Biochemist: A tryptophan stands out on one of this site's loops, with a phenylalanine and a tyrosine a little farther along. The target is an aldehyde-activating protein from Alphaproteobacteria, and the design is a helical minibinder of 84 residues.

The target sequence is: MTGKCLCGEASVTIDAKPEFINDCNCSLCRKAGGAWGYFPSASVQTSGKTFSISRPDKNPPSVEIHSCETCATTTHWVLTKSFKDQNPSVDQMGVNMRLFDPDELEGVEVRFPNGKDWVGEGPFGYRRTALTISGSTPW

The starting binder is: GYRERLLELMQQVNRANTAGDFDLARAKAEELIALTKKNAGDDSQDPIAKMESIYSTSPPSDKDAYRRIINAALMIYLHKEESD

Modelled complex:
């Protein structure tokens, strides 16, 4: 299944729906408009030109976030080279599930973590009950 | 803090596993799981359950088991990247 940015020039292709979608309310996710499905990197194909940034408020950042060079739609994130160098056994990337038509995501659970209010330690919780995407419970 | 300790334990499991020091790899995996349980929240229940299942059902010399444990812990770590 393939999701495209607003202008259509950047795209992400995945083999299957994600196990769940994280719709976090932290500053990055709210401002970038990203809600993430998580995948092994080999299962994701990206196309088109993107630019990337790392979170300036994380030190060190573990991810870099990609957006379309033309329309700025957030597409995906990958682990930074420095993080992979220090953690060679890891393999994860994120896909912005907002790239996909909601009808293609029927049956997928959306979880709502409260990244905005987490104090950097202790439990990290949800701000509301998860939903399963359907015509009667749209995301 | 928790984020730094989590990453440190993931790295220790990885180094021990790579070296074939399975006594150490298993000890560090146990510490990793304990740390995540001490700090458990709604977002970590599934990855903690995965780590516990792999730990309890896999032979101590199973290198792929430790990689899978590290990747489950990575999910918890990445949720911390989704915070302010």
């Amino acid at each position: 299944m393939t999701g495209k940015c607003l202008c259509g020039e950047a795209s992400v292709t995945i083999d299957a729906k994600p196990e769940f979608i994280n719709d976090c309310n932290c500053s990055l996710c709210r401002k970038a408009g990203g809600a993430w499905g998580y995948f092994p990197s080999a299962s994701v194909q990206t196309s088109g030109k993107t630019f990337s940034i790392s979170r300036p408020d994380k030190n060190p950042p573990s991810v870099e976030i990609h957006s379309c060079e033309t329309c700025a739609t957030t597409t995906h994130w990958v682990l930074t080279k420095s993080f992979k160098d220090q953690n060679p056994s890891v393999d994860q990337m994120g896909v912005n599930m907002r790239l996909f038509d909601p009808d293609e995501l029927e049956g997928v659970e959306v979880r709502f973590p409260n990244g905005k209010d987490w104090v950097g330690e202790g439990p990290f919780g949800y701000r509301r009950t998860a939903l399963t995407i359907s015509g009667s419970t749209p995301w | 803090g928790y984020r730094e300790r989590l990453l440190e334990l993931m790295q220790q499991v990885n180094r021990a596993n790579t070296a074939g020091d399975f006594d150490l790899a298993r000890a560090k995996a146990e510490e990793l799981i304990a740390l995540t349980k001490k700090n458990a929240g709604d977002d970590s229940q599934d990855p903690i359950a995965k780590m516990e299942s792999i730990y309890s059902t896999s032979p101590p010399s199973d290198k792929d088991a430790y990689r899978r444990i590290i990747n489950a812990a990575l999910m918890i770590y990445l949720h911390k990247e989704e915070s302010d």

How do they meet?

Structural biologist: Mainly through the binder's fourth helix and C-terminal tail, with further contacts from helix 1 and the region leading into helix 3. Every structure and binding outcome here is a computed prediction, with no laboratory measurement behind it.

Biochemist: What does K80F, late in helix 4, do?

Structural biologist: It is predicted to improve binding greatly, and this variant becomes the current lead. Lysine lies against target Trp118 and Phe124. Phenylalanine rests on Trp118 and Gly120, while its backbone hydrogen-bonds to target Lys58. An aromatic ring plausibly suits this tryptophan surface better than a flexible, charged chain. Elsewhere, binder Tyr2, Asn39 and Ile70 pick up contacts.

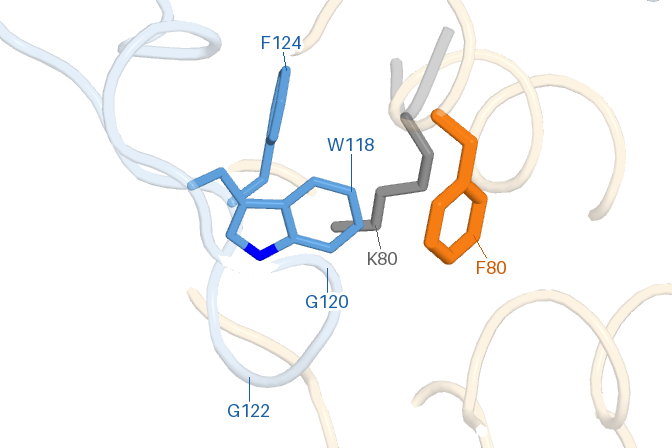
K80F, with the old side chain gray, the new one orange, and target Trp118, Gly120, Gly122 and Phe124 blue. Each close-up shows one of several predicted models, with close polar atoms joined by dashes; the text counts only contacts that most of the models share.

Biochemist: With Phe80 in place, what about L78H+E82K, in helix 4 and the tail?

Structural biologist: Computed binding goes down sharply. Binder Leu78 sits against target Tyr38 and Trp77; histidine keeps Trp77, loses Tyr38 and hydrogen-bonds to target Gln92. Lys82 retains the glutamate's hydrogen bond to Tyr38 and reaches target Cys24. A polar ring on a hydrophobic patch could be responsible, but so could the charge reversal.

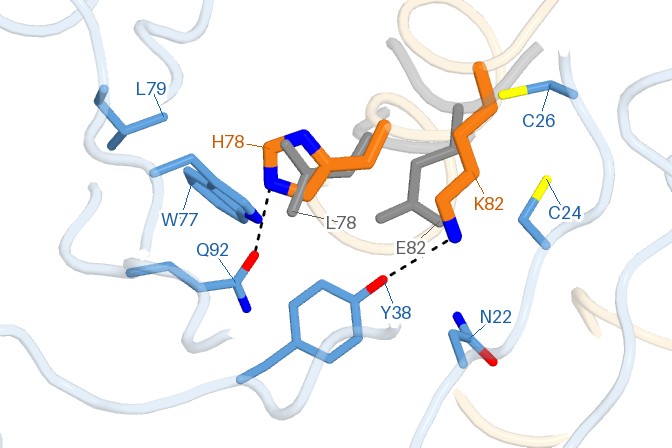
L78H+E82K among target residues including Cys24, Tyr38, Trp77 and Gln92.

Biochemist: And L74I+E82L, in the same two segments?

Structural biologist: The pair is predicted to be tolerated, without displacing the current lead. Like leucine, Ile74 touches target Phe83, Val90 and Gln92, but it misses Leu79. Leu82 exchanges the hydrogen bond to target Tyr38 for contact with Asn22, Cys24 and Phe124, suggesting that this bond is replaceable.

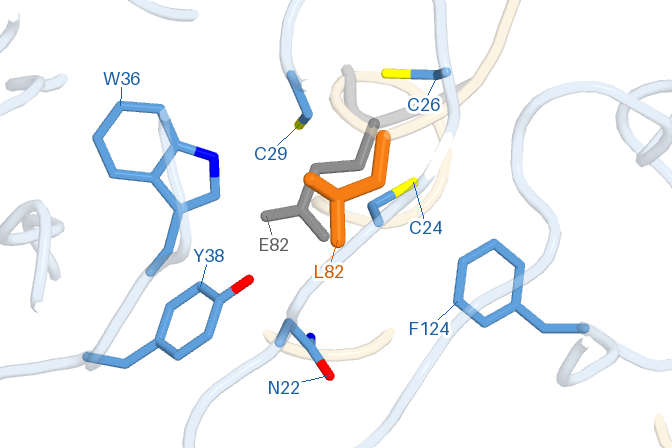
E82L with target residues including Asn22, Cys24, Tyr38 and Phe124.

Biochemist: How does G41L+L78Y fare, changing the loop after helix 2 along with helix 4?

Structural biologist: It is expected to hurt badly. Leu41 settles against target Pro123, which glycine only grazes. Tyr78 keeps leucine's partners, target Tyr38 and Trp77, and adds Gln92. These contacts don't explain the loss; a less flexible loop or an oversized ring might.

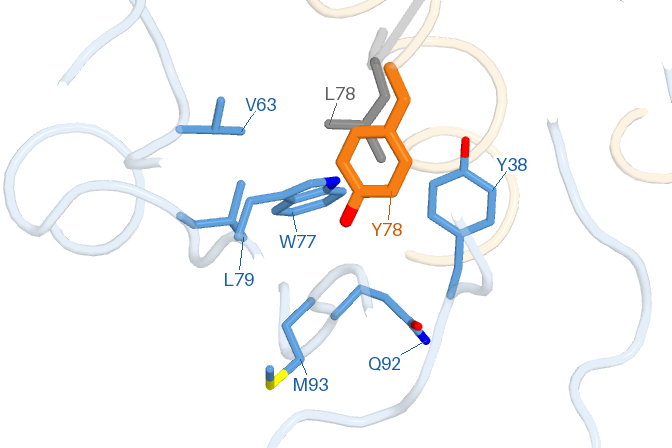
L78Y with target Tyr38, Val63, Trp77, Leu79, Gln92 and Met93.

Biochemist: What happens with E81I, at the end of helix 4?

Structural biologist: That is computed to be unfavorable. Binder Glu81 hydrogen-bonds to both the backbone and side chain of target Ser62, and lies against Pro61 and Val63. Isoleucine keeps the backbone bond to target Arg55 and some packing, but loses Pro61 and the bonds to Ser62. The carboxylate seems to supply polar pairing that a hydrocarbon cannot.

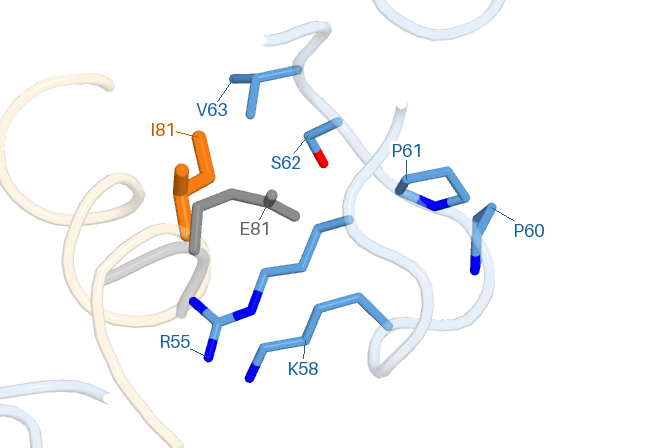
E81I beside target residues including Arg55, Pro61, Ser62 and Val63.

Biochemist: What about D46W+N71Y, in helices 3 and 4?

Structural biologist: This variant is predicted to be very damaging. Binder Asp46 forms a salt bridge with target Arg111, whereas tryptophan finds no stable partner. Tyr71 stays against target Val90 but loses asparagine's hydrogen bond to the Asp91 backbone. Either loss could matter, and this pair cannot separate them.

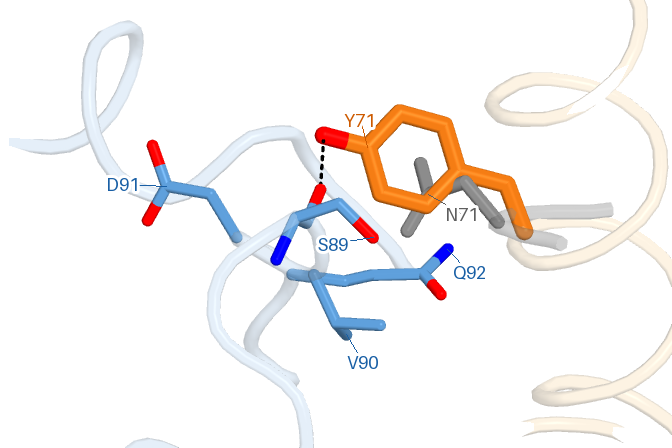
N71Y with target Ser89, Val90, Asp91 and Gln92.

Biochemist: And I70K, in helix 4?

Structural biologist: Computed binding drops steeply. Isoleucine rests on target Ser89, while lysine only brushes Asn87 and Val90. Hydrogen bonds from binder Gln11 to target Asn87 and from binder Glu81 to the target Ser62 side chain also disappear. A compact hydrophobic residue probably seats the helix better here.

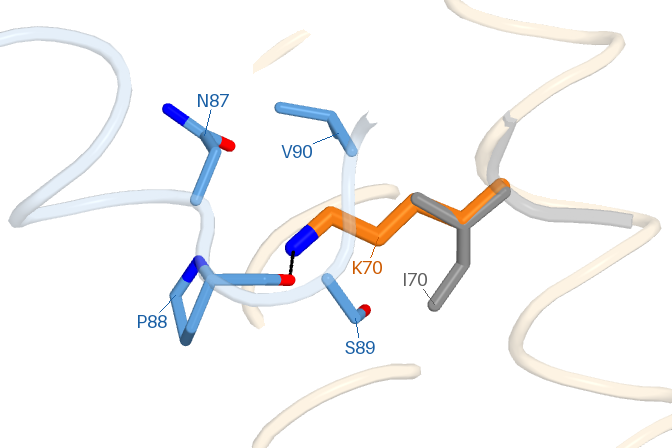
I70K near target Asn87, Pro88, Ser89 and Val90.

Biochemist: What does D46E do in helix 3?

Structural biologist: Predicted binding is essentially unchanged, so the current lead keeps aspartate. Glutamate preserves the salt bridge to target Arg111 and no longer sits close to the similarly charged target Glu19. Either acid appears to serve.

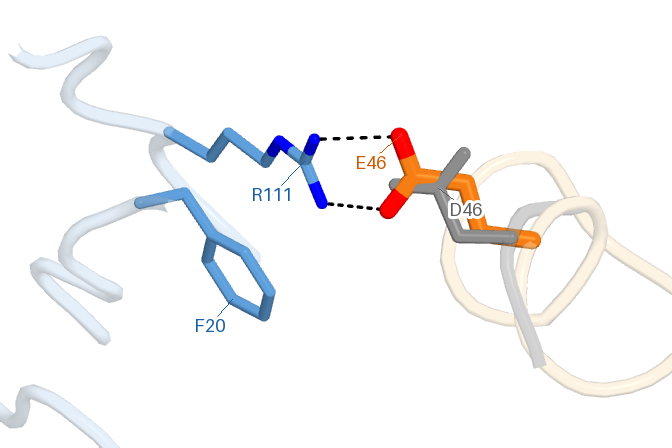
D46E with target Phe20 and Arg111.

Biochemist: How does N71Y fare by itself?

Structural biologist: It is predicted to impair binding severely. Tyrosine gives up asparagine's contacts with target Val90 and the Asp91 backbone, instead touching and hydrogen-bonding to Gln92. Binder Gln11, Ile70 and Met75 lose contacts too, as in D46W+N71Y, so the large ring may disturb how the binder sits. This mutation could account for that pair's result, leaving the effect of D46W unknown.

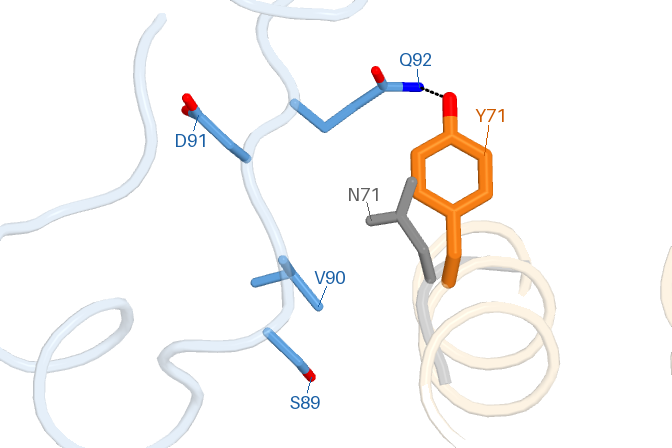
N71Y alongside target Ser89, Val90, Asp91 and Gln92.

Biochemist: What about N14E+D42P, in helix 1 and the loop after helix 2?

Structural biologist: The pair is computed to be favorable, and both join Phe80 in the current lead. Glu14 keeps asparagine's contact with target Pro88 and hydrogen bond to Ser89, adding a bond to the Ser89 backbone. Where Asp42 simply leans on target Tyr126, proline covers Gly125 too and makes a backbone hydrogen bond to Tyr126. Binder Asp43 also gains a bond to that tyrosine. Proline may steady the loop, though neither mutation can take the credit alone.

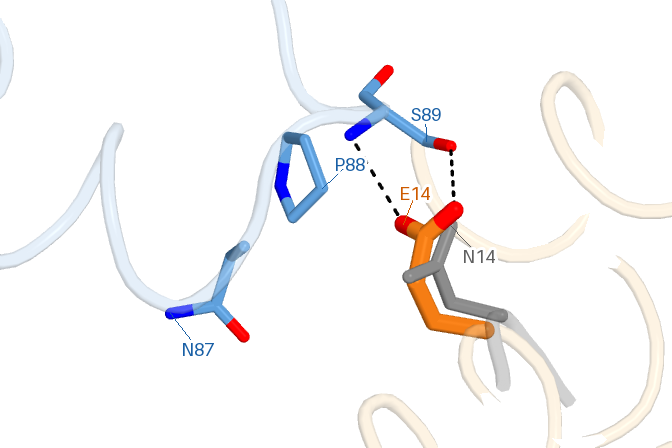
N14E with target Asn87, Pro88 and Ser89.

Biochemist: From there, what does E14T+S83T do, in helix 1 and the tail?

Structural biologist: It is expected to hurt greatly. Thr14 still touches target Pro88 but loses glutamate's hydrogen bonds to Ser89. Thr83 keeps serine's contacts with target Arg55, Lys58, Gly115 and Trp118, even adding bonds to the backbone of the latter pair. The cost may lie in the lost Ser89 bonds or in fitting a branched residue into the tail.

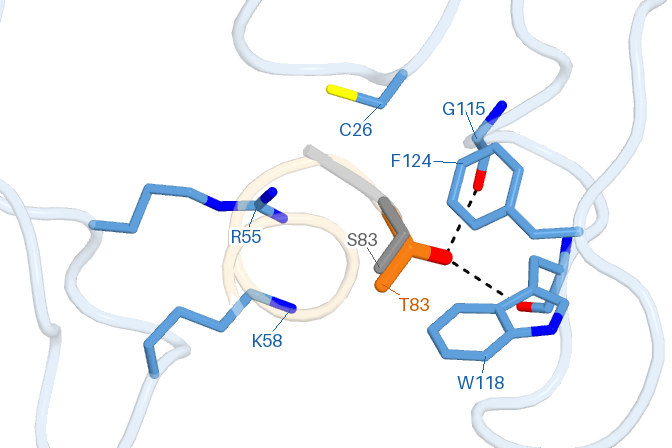
S83T among target residues including Arg55, Lys58, Gly115 and Trp118.

Biochemist: And R67K, in helix 4?

Structural biologist: Computed binding holds level, and arginine stays. Both side chains lie against target Ser89, so that contact apparently doesn't need arginine's guanidinium group.

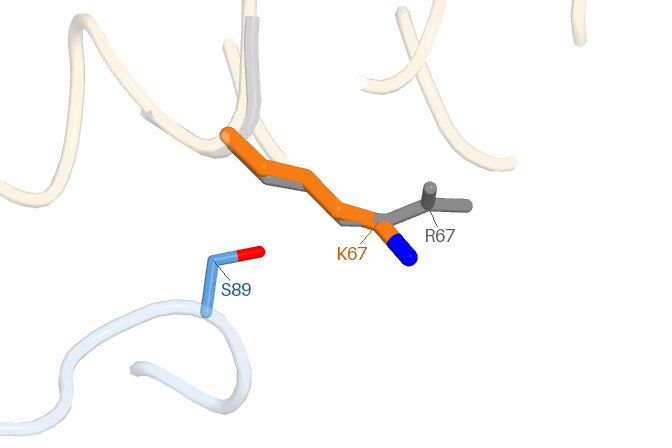
R67K next to target Ser89.

Biochemist: What comes of L78F+S83Q, in helix 4 and the tail?

Structural biologist: Computed binding goes down. Phe78 extends beyond leucine's partners to target Val63, Leu79 and Gln92, while binder Leu74 loses its contact with Leu79. Gln83 keeps serine's backbone bonds but trades contact with target Gly115 for a hydrogen bond to the Val119 backbone. Larger side chains may gain contacts at their neighbors' expense, though their separate effects are unresolved.

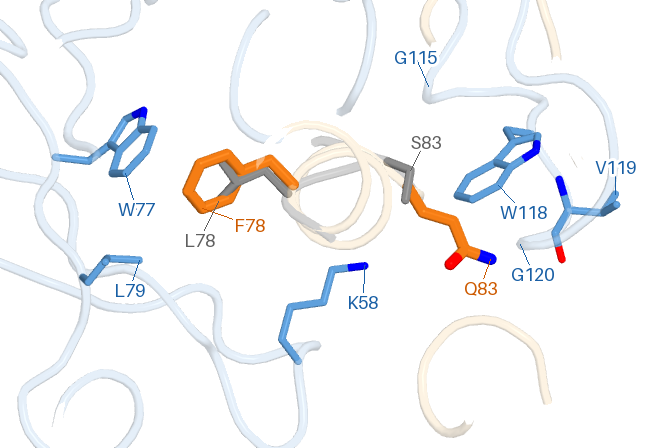
L78F+S83Q with target residues including Trp77, Leu79, Gly115, Trp118 and Val119.

Biochemist: How about L74F, a turn earlier in helix 4?

Structural biologist: It is predicted to be tolerated, with no gain to carry forward. Phenylalanine keeps leucine's contacts with target Leu79, Phe83, Val90 and Gln92 and adds Trp77, while binder Asn71 loses some packing. This largely hydrophobic patch seems to accept several shapes.

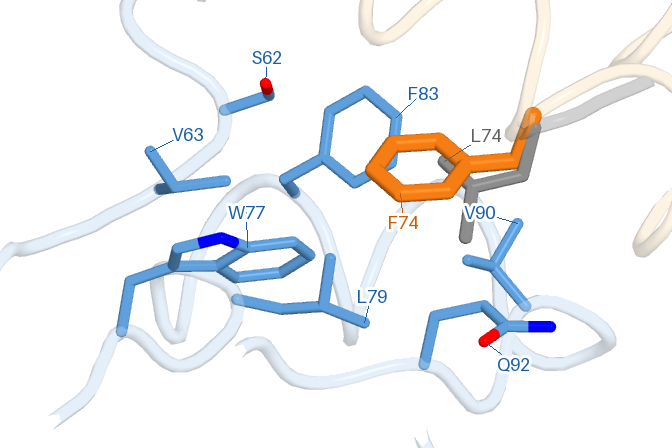
L74F among target residues including Trp77, Leu79, Phe83, Val90 and Gln92.

Biochemist: What does A40K+E81S do, just after helix 2 and at the end of helix 4?

Structural biologist: That variant is computed to be highly unfavorable. Binder residue 40 hardly reaches target Pro123 in either form. Ser81 still bonds to target Arg55 and the Ser62 side chain, but loses glutamate's bond to the Ser62 backbone and its packing from Pro61 to Val63. Serine may be too short, which fits the importance of glutamate suggested by E81I, although Lys40 could contribute.

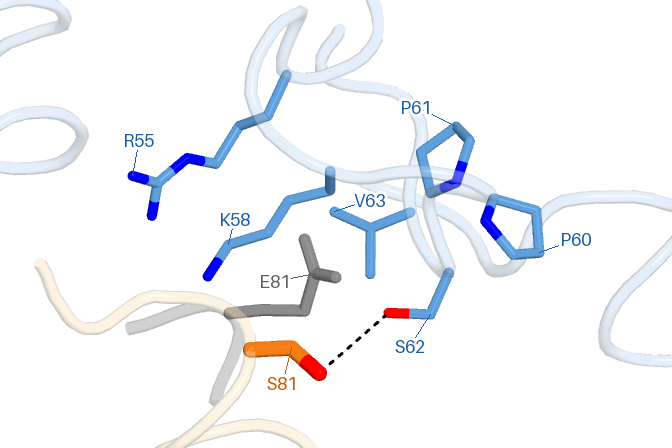
E81S beside target residues including Arg55, Pro61, Ser62 and Val63.

Biochemist: And D43V, in the loop before helix 3?

Structural biologist: It is expected to make little difference, so the current lead stands. Valine loses aspartate's hydrogen bond to target Tyr126, keeps the backbone pairing with Phe124, and adds contact with Pro113 and Gly125. The extra packing may offset the lost bond.

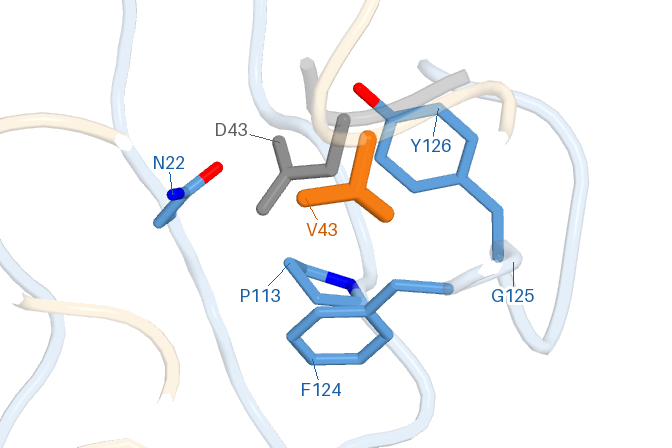
D43V with target Asn22, Pro113, Phe124, Gly125 and Tyr126.

Biochemist: What about G41F+S83V, in that loop and the tail?

Structural biologist: Together they are predicted to impair binding heavily. Phe41 lies against target Phe124, which glycine only skims. Val83 retains serine's contacts and also reaches Phe124. Meanwhile binder Tyr2 loses target Trp118 and Glu121, and binder Arg3 loses its bond to target Asn59. Added bulk at either position might shift this target loop away from helix 1.

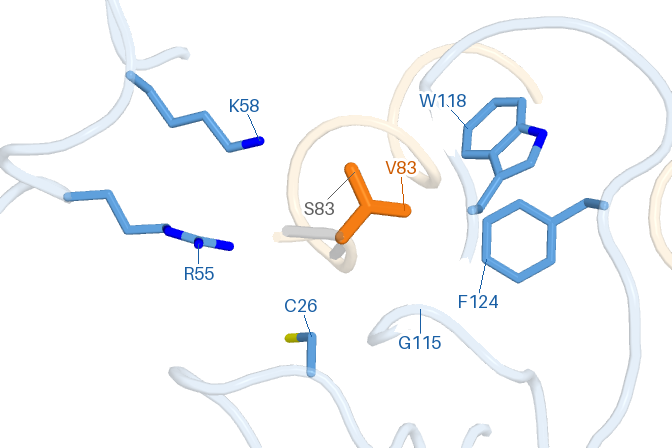
S83V among target residues including Arg55, Lys58, Gly115, Trp118 and Phe124.

Biochemist: Which variant ranks highest overall?

Structural biologist: K80F+N14E+D42P, whose predicted binding is far better than the starting binder's, with a confidently modelled interface.

Its sequence is: GYRERLLELMQQVERANTAGDFDLARAKAEELIALTKKNAGPDSQDPIAKMESIYSTSPPSDKDAYRRIINAALMIYLHFEESD

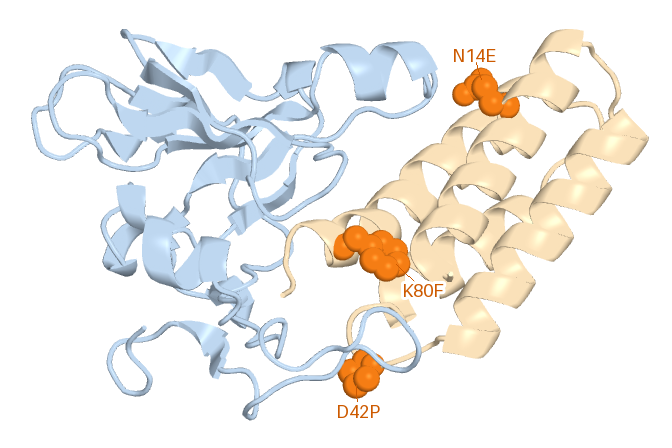
The whole final complex, with the target pale blue, the binder pale orange, and the side chains changed by K80F+N14E+D42P as orange spheres.

Biochemist: So what does this target want from a binder?

Structural biologist: The predictions favor a hydrophobic face on helix 4: Phe80 against target Trp118, Leu78 against target Tyr38 and Trp77, and Ile70 against target Ser89. Binder position 74, facing target Phe83 and Val90, accepts leucine, phenylalanine or, alongside E82L, isoleucine.

They also favor well-fitted polar residues around that face, especially Asn71 for the target Asp91 backbone and Glu81 for target Ser62. In the tail, binder Ser83 and Asp84 engage target Arg55. Farther out, Glu14 and Pro42 together are expected to help, meeting target Ser89 and Tyr126, and either acid at binder position 46 pairs with target Arg111.

The predictions argue against lysine at binder position 70, tyrosine at 71 and isoleucine at 81. Rings at 78, bulk at 41 and residues larger than serine at 83 also look risky, though that evidence comes only from paired mutations.